Designing a Nanobody Against Rpo7: Worked Variants

Target: DNA-directed RNA polymerase subunit Rpo7, from Candidatus Thermoplasmatota

Target sequence: MGEDLEAVSSKIVQETFEGTMDKQDGLILVAENVERIGEGKIIHGDGAIYQDVAFDALTFKPEQHEVIDGIICDVVEFGAFCHIGPLDALIHKSQIMDDHIVIDAENKRMEGRETKHSLKVGDVVRARIVTISLNEMNPRESKIGLTMRQPGMGKQEWRREDSQ

Starting nanobody, numbered sequentially along the chain: QVQLVESGGGLVQAGGSLRLSCAASGFTSRIRYMRWYRQAPGKEREWVAAILRGGFAAYYADSVKGRFTISRDNAKNTVYLQMNSLKPEDTAVYYCNVAAKKRSPQIDDYWGQGTQVTVSA

Every structure and every binding effect described here is computed, and none has been tested in the laboratory.

1. Problem: The starting design is the first running best. What happens when Y59D, in CDR2, is combined with I107H, in CDR3?
Solution: The modelled interaction gets weaker, so the running best stays as it is. In the running best, Tyr59 packs against the target's Phe78, Leu90 and His92, and Ile107 lies against the target's Asp74. The variant has no reliable modelled placement, so its new contacts cannot be read. A likely factor is that Asp59 has no aromatic ring to offer the target's Phe78 and Leu90.

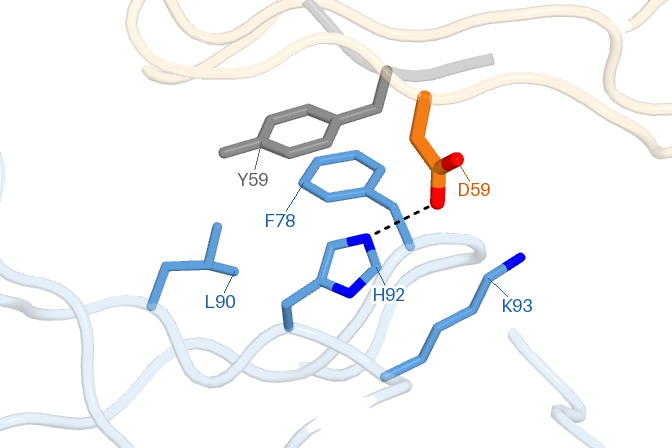
Close-up of Y59D, with the old side chain gray, the new one orange and the target's Phe78, Leu90, His92 and Lys93 blue. In every panel, a dashed line is a polar contact in that particular model; only those that persist from model to model count as bonds in the text.

2. Problem: Two CDR1 arginines give up their charge in R30Q and R32L. Can the interface do without them?
Solution: Apparently not both at once: the modelled interaction gets far weaker, and the changes are dropped. Arg30 packs on the target's Arg140 despite their like charges, while Arg32 packs on Phe81 and forms a salt bridge with Asp88, both on the target. The variant's own contacts are too uncertain to describe. Leu32 cannot pair with an acid, which probably hurts, but the two changes are not separated.

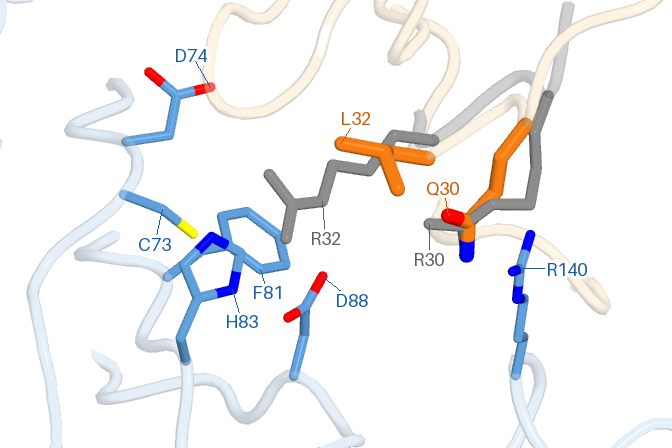
Close-up of R30Q and R32L near the target's Cys73, Asp74, Phe81, His83, Asp88 and Arg140.

3. Problem: How does the design respond to R35Y, in CDR1, together with K101H, in CDR3?
Solution: It responds with a weaker modelled interaction, and the running best is kept. Arg35 starts with a salt bridge to the target's Glu77, whereas Lys101 only grazes the target's His83 and Asp88. No dependable pose emerges for the variant. Tyrosine carries no charge to answer Glu77, a plausible reason for the loss, though K101H may contribute.

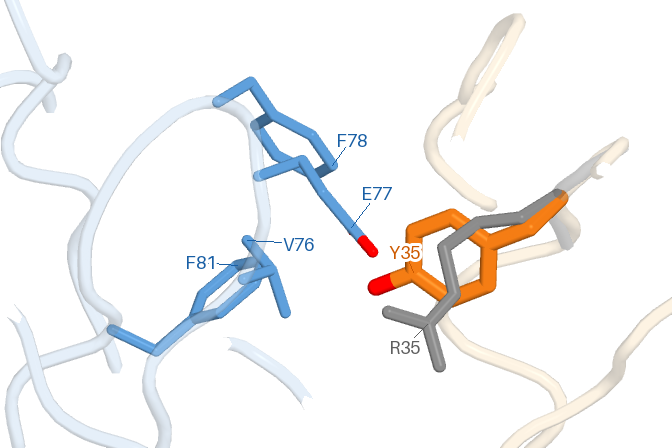
Close-up of R35Y, laid onto the earlier design's pose, with the target's Val76, Glu77, Phe78 and Phe81.

4. Problem: What if CDR1 takes R32Y, which removes a positive charge, and R35D, which reverses one?
Solution: The modelled interaction becomes far weaker, and neither change is carried forward. The original arginines each form a salt bridge with the target, Arg32 to Asp88 and Arg35 to Glu77. The model is too unsure of the variant to show what replaces them. Asp35 would bring a negative charge towards the negative Glu77, which would be expected to repel.

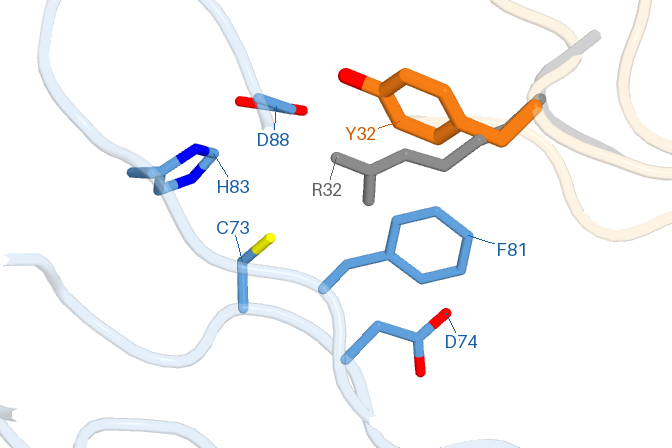
Close-up of R32Y, laid onto the earlier design's pose, with the target's Cys73, Asp74, Phe81, His83 and Asp88.

5. Problem: CDR2 now receives two larger side chains, G54F and Y59R. Does the extra reach help?
Solution: No; a far weaker interaction is predicted, and the running best is unchanged. Gly54 has only a marginal contact with the target's Glu141, but Tyr59 packs on Phe78, Leu90 and His92. The variant's replacement contacts cannot be trusted. Arginine is long but not aromatic, so it may be a poor substitute on this largely greasy patch; the share due to G54F is unknown.

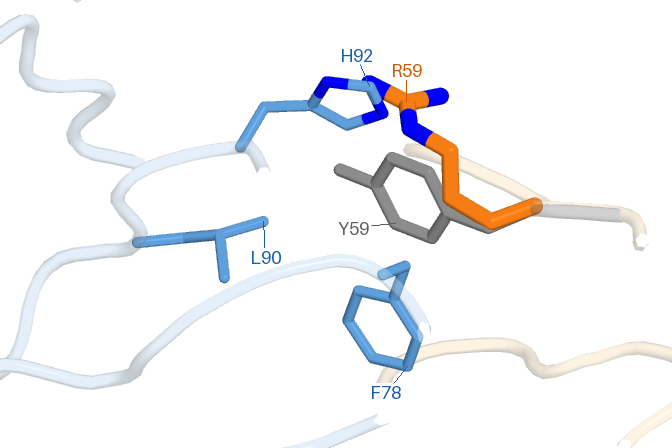
Close-up of Y59R, laid onto the earlier design's pose, with the target's Phe78, Leu90 and His92.

6. Problem: What do A57E, in CDR2, and P105L, in CDR3, do together?
Solution: The modelled interaction gets stronger, and this variant becomes the new running best, carrying both changes. Ala57 merely brushes the target's Lys143, whereas Glu57 packs on it and forms a salt bridge. Pro105 has no steady contact with the target, and Leu105 gains only a light touch on Cys73 and His83. The new pairing of opposite charges is the clearer explanation, but the changes are not tested apart.

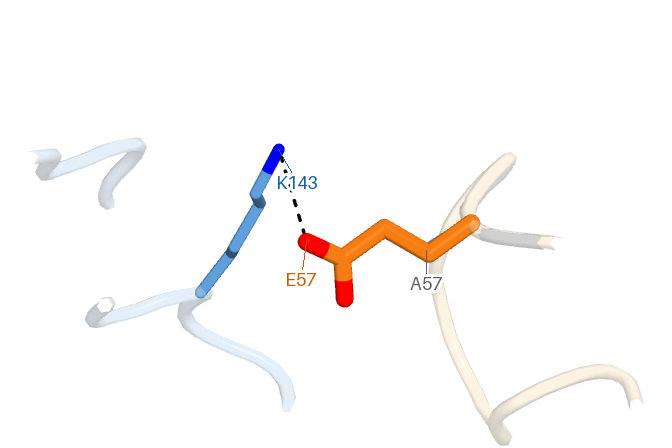
Close-up of A57E beside the target's Lys143.

7. Problem: Starting from that new running best, can CDR2 accept L52Y alongside R53A?
Solution: The pair leaves the modelled interaction weaker, so it is set aside. Leu52 packs on the target's Phe78 and Phe81; Tyr52 keeps only the Phe81 contact. Arg53 packs on the target's Glu141 and pairs with its charge, while Ala53 has no steady contact there. Alanine is too short and uncharged to replace that pairing, a likely part of the loss.

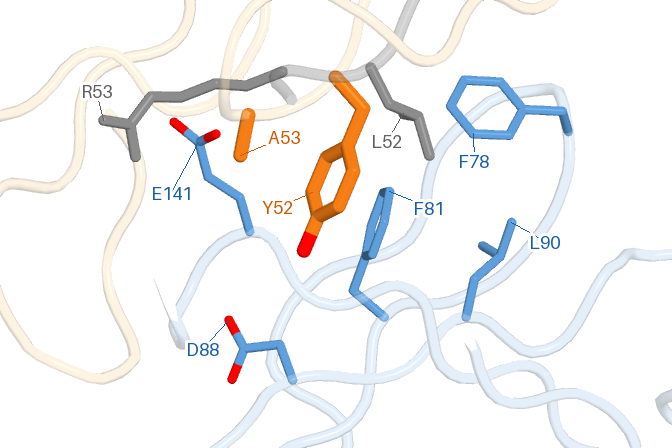
Close-up of L52Y and R53A with the target's Phe78, Phe81, Asp88, Leu90 and Glu141.

8. Problem: R30Q returns, this time with R53K, which keeps the positive charge in CDR2. Is this milder pair tolerated?
Solution: It is: the modelled interaction stays about as strong, and the running best is retained. Gln30 loses Arg30's packing on the target's Arg140, and Lys53 only skims Glu141, where Arg53 packs and forms a salt bridge. Removing the like charge beside Arg140 may offset some of the lost contact, but the pair cannot settle this.

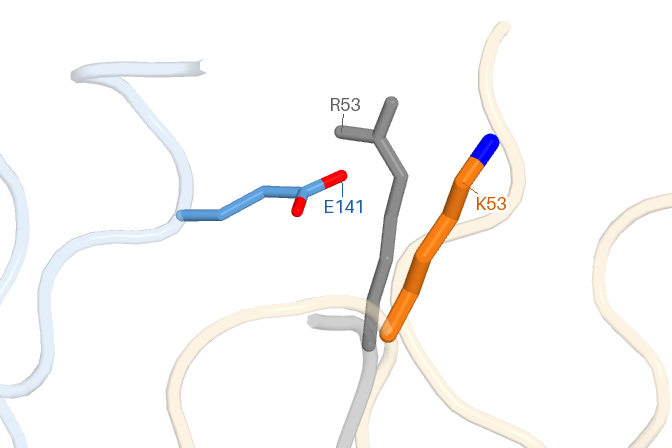
Close-up of R53K beside the target's Glu141.

9. Problem: What follows from Y59V, in CDR2, and L105F, in CDR3?
Solution: A far weaker modelled interaction follows, and both changes are discarded. Tyr59 packs on the target's Phe78, Leu90 and His92, while Leu105 has only slight contact with Cys73 and His83. The variant's pose is not dependable. Valine is greasy but smaller and without a ring, so it probably covers less of the patch, although L105F also changes here.

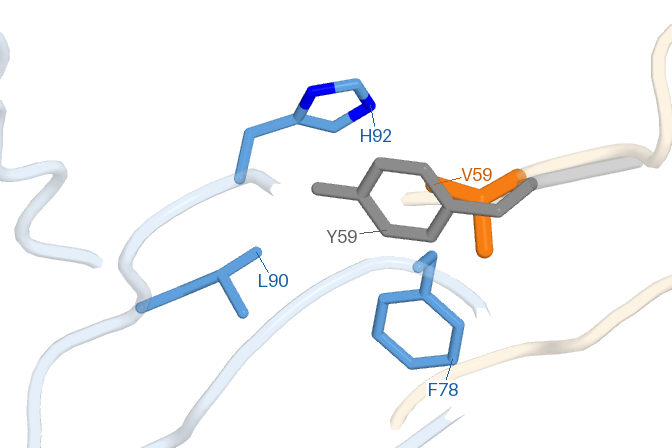
Close-up of Y59V with the target's Phe78, Leu90 and His92.

10. Problem: Can CDR3 gain from S104N and L105Y?
Solution: There is no clear gain or loss in the modelled interaction, so the running best stands. Ser104 lightly touches the target's His83, and Asn104 has no steady contact. Tyr105 now packs on His83, where Leu105 only grazed it and Cys73. One contact grows as another fades, which may explain the balance.

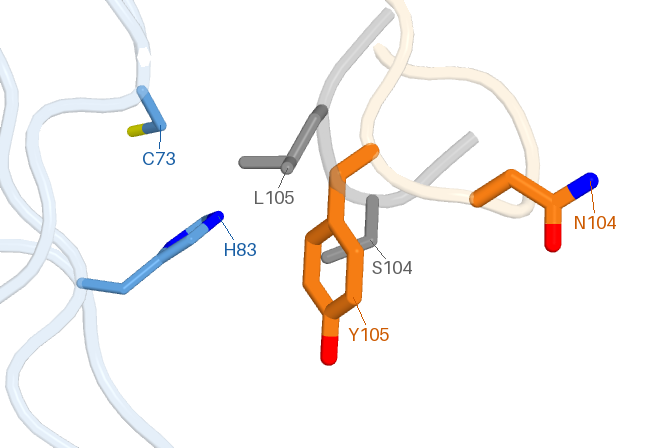
Close-up of S104N and L105Y with the target's Cys73 and His83.

11. Problem: Two CDR2 positions become more polar through A50K and Y59S. Will the interface hold?
Solution: The prediction is a far weaker interaction, and the running best remains. Ala50 packs on the target's Phe78, which Tyr59 also covers along with Leu90 and His92. What the new side chains do is not resolved. A charged lysine and a small serine both look poorly suited to Phe78, but their effects cannot be divided.

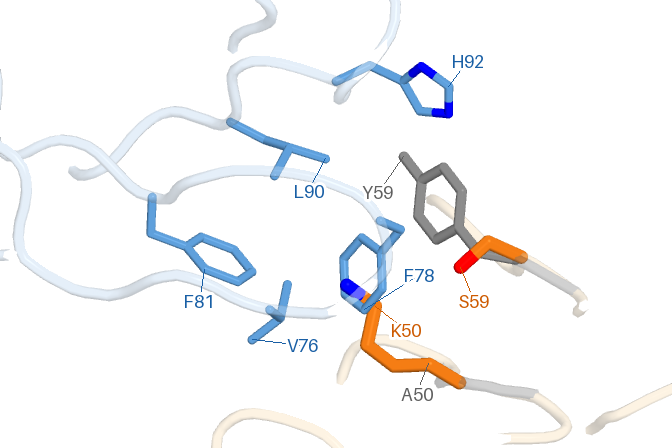
Close-up of A50K and Y59S, laid onto the earlier design's pose, with the target's Val76, Phe78, Phe81, Leu90 and His92.

12. Problem: Does CDR2 benefit if E57W adds a large ring while Y59V removes one?
Solution: It does not; the modelled interaction gets far weaker, and the running best is kept. Glu57 packs on the target's Lys143 and forms a salt bridge with it, and Tyr59 packs on Phe78, Leu90 and His92. The variant's contacts are too uncertain to compare. Tryptophan cannot supply the negative charge that suits Lys143, one probable cost beside the loss of Tyr59.

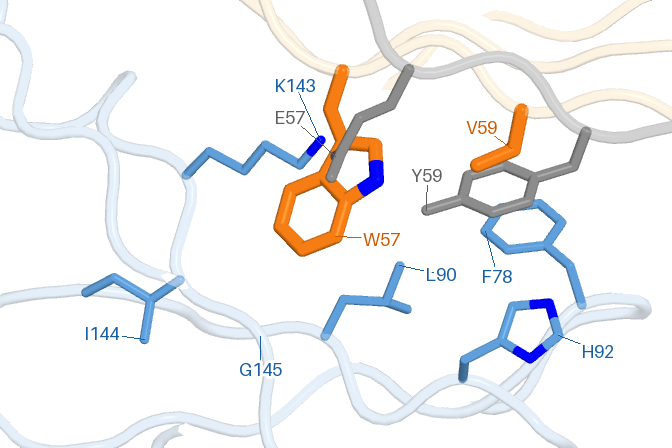
Close-up of E57W and Y59V with the target's Phe78, Leu90, His92, Lys143, Ile144 and Gly145.

13. Problem: How do G54N, in CDR2, and I107T, in CDR3, change the design?
Solution: They make the modelled interaction stronger, and both join A57E and P105L in the new running best. Asn54 packs on the target's Glu141, which Gly54 barely met. Thr107 hydrogen-bonds to the target's Asp74, where Ile107 had only faint contact with Asp74 and Cys73. The unchanged Ser104 also gains a hydrogen bond to His83. Polar threonine probably suits Asp74 better than greasy isoleucine, but the gain belongs to the pair.

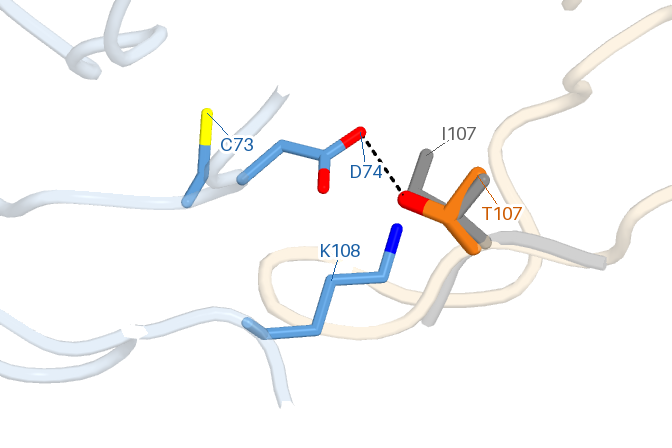
Close-up of I107T with the target's Cys73, Asp74 and Lys108.

14. Problem: K102T and Q106R alter two CDR3 positions. Can changes there matter if neither residue steadily touches the target?
Solution: Yes: the modelled interaction gets weaker, and the running best stays. Neither position has a steady target contact before or after. Nearby, Lys101 gains a salt bridge with the target's Asp88, but Ser104 loses its hydrogen bonds to His83, including one from its backbone. An indirect shift of the loop is possible; the contacts alone do not prove it.

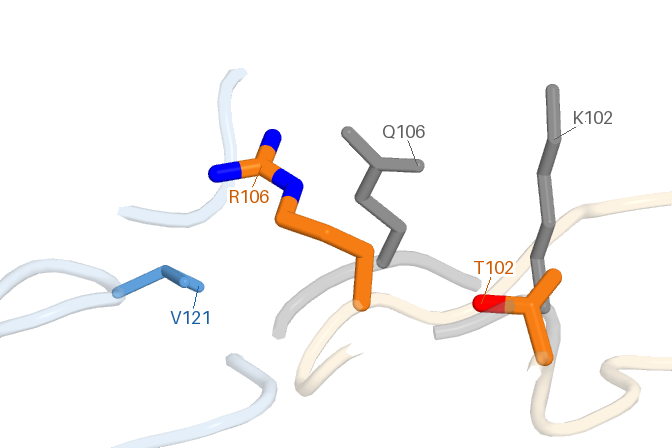
Close-up of K102T and Q106R with the target's Val121.

15. Problem: What is the effect of R35L, in CDR1, with S104G, in CDR3?
Solution: The modelled interaction gets far weaker, so the running best is again retained. Leu35 has no steady contact in place of Arg35's salt bridge with the target's Glu77. Gly104 only touches His83, losing the hydrogen bonds Ser104 made. Elsewhere, Tyr37 loses its contacts with Glu77 and Thr107 its hydrogen bond to Asp74, while Leu105 newly packs on Ile71 and Val121. That greasy contact evidently does not make up for the lost polar ones.

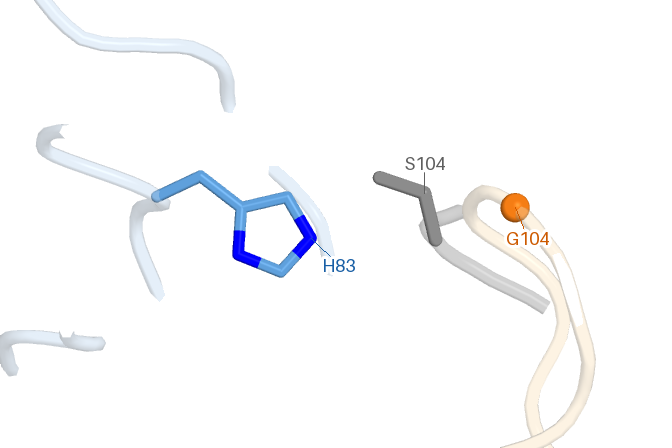
Close-up of S104G beside the target's His83.

The overall best is the variant with A57E, P105L, G54N and I107T. Its modelled interaction is far stronger than the starting design's, though its predicted interface is only moderately certain.

Final sequence: QVQLVESGGGLVQAGGSLRLSCAASGFTSRIRYMRWYRQAPGKEREWVAAILRNGFEAYYADSVKGRFTISRDNAKNTVYLQMNSLKPEDTAVYYCNVAAKKRSLQTDDYWGQGTQVTVSA

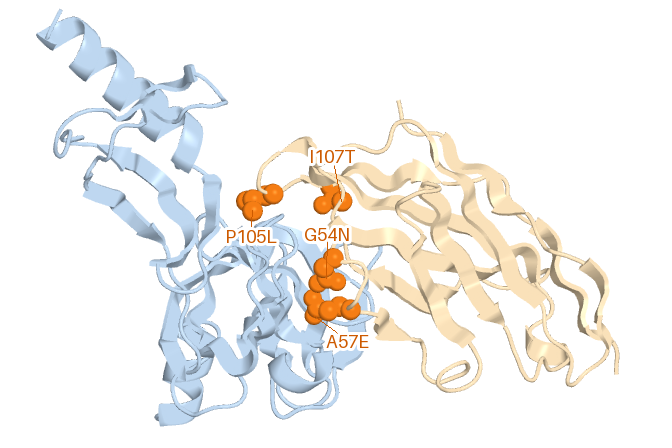
The whole final complex, with the target pale blue, the binder pale orange and the side chains that differ from the start shown as orange spheres.

What this target wants from a binder

The predictions favor an aromatic Tyr59 over the target's Phe78, Leu90 and His92. Aspartate, arginine, valine and serine all accompany losses there, though always with a second change. Small Ala50 and greasy Leu52 complete the cover over Phe78; lysine at 50 and tyrosine at 52 appear only in weaker variants.

Around this patch, charge should be matched. Arg35 faces Glu77, and no tested replacement keeps the predicted strength. Arg32 is also worth keeping; its modelled partner is Asp88 at the start and Asp74 in the final design. Glu57 suits Lys143. Near Glu141, Asn54 appears in a stronger pair, and position 53 seems to tolerate lysine better than alanine, with partner changes leaving some doubt.

In CDR3, the predictions favor Thr107 beside Asp74 and a loop that lets Ser104 hydrogen-bond to His83. Position 105 is less clear: leucine arrives in a stronger pair, and tyrosine in a neutral one. Avoid losing the ring at 59, removing or reversing the charge at 35, and assuming that CDR3 residues without target contacts are free to change.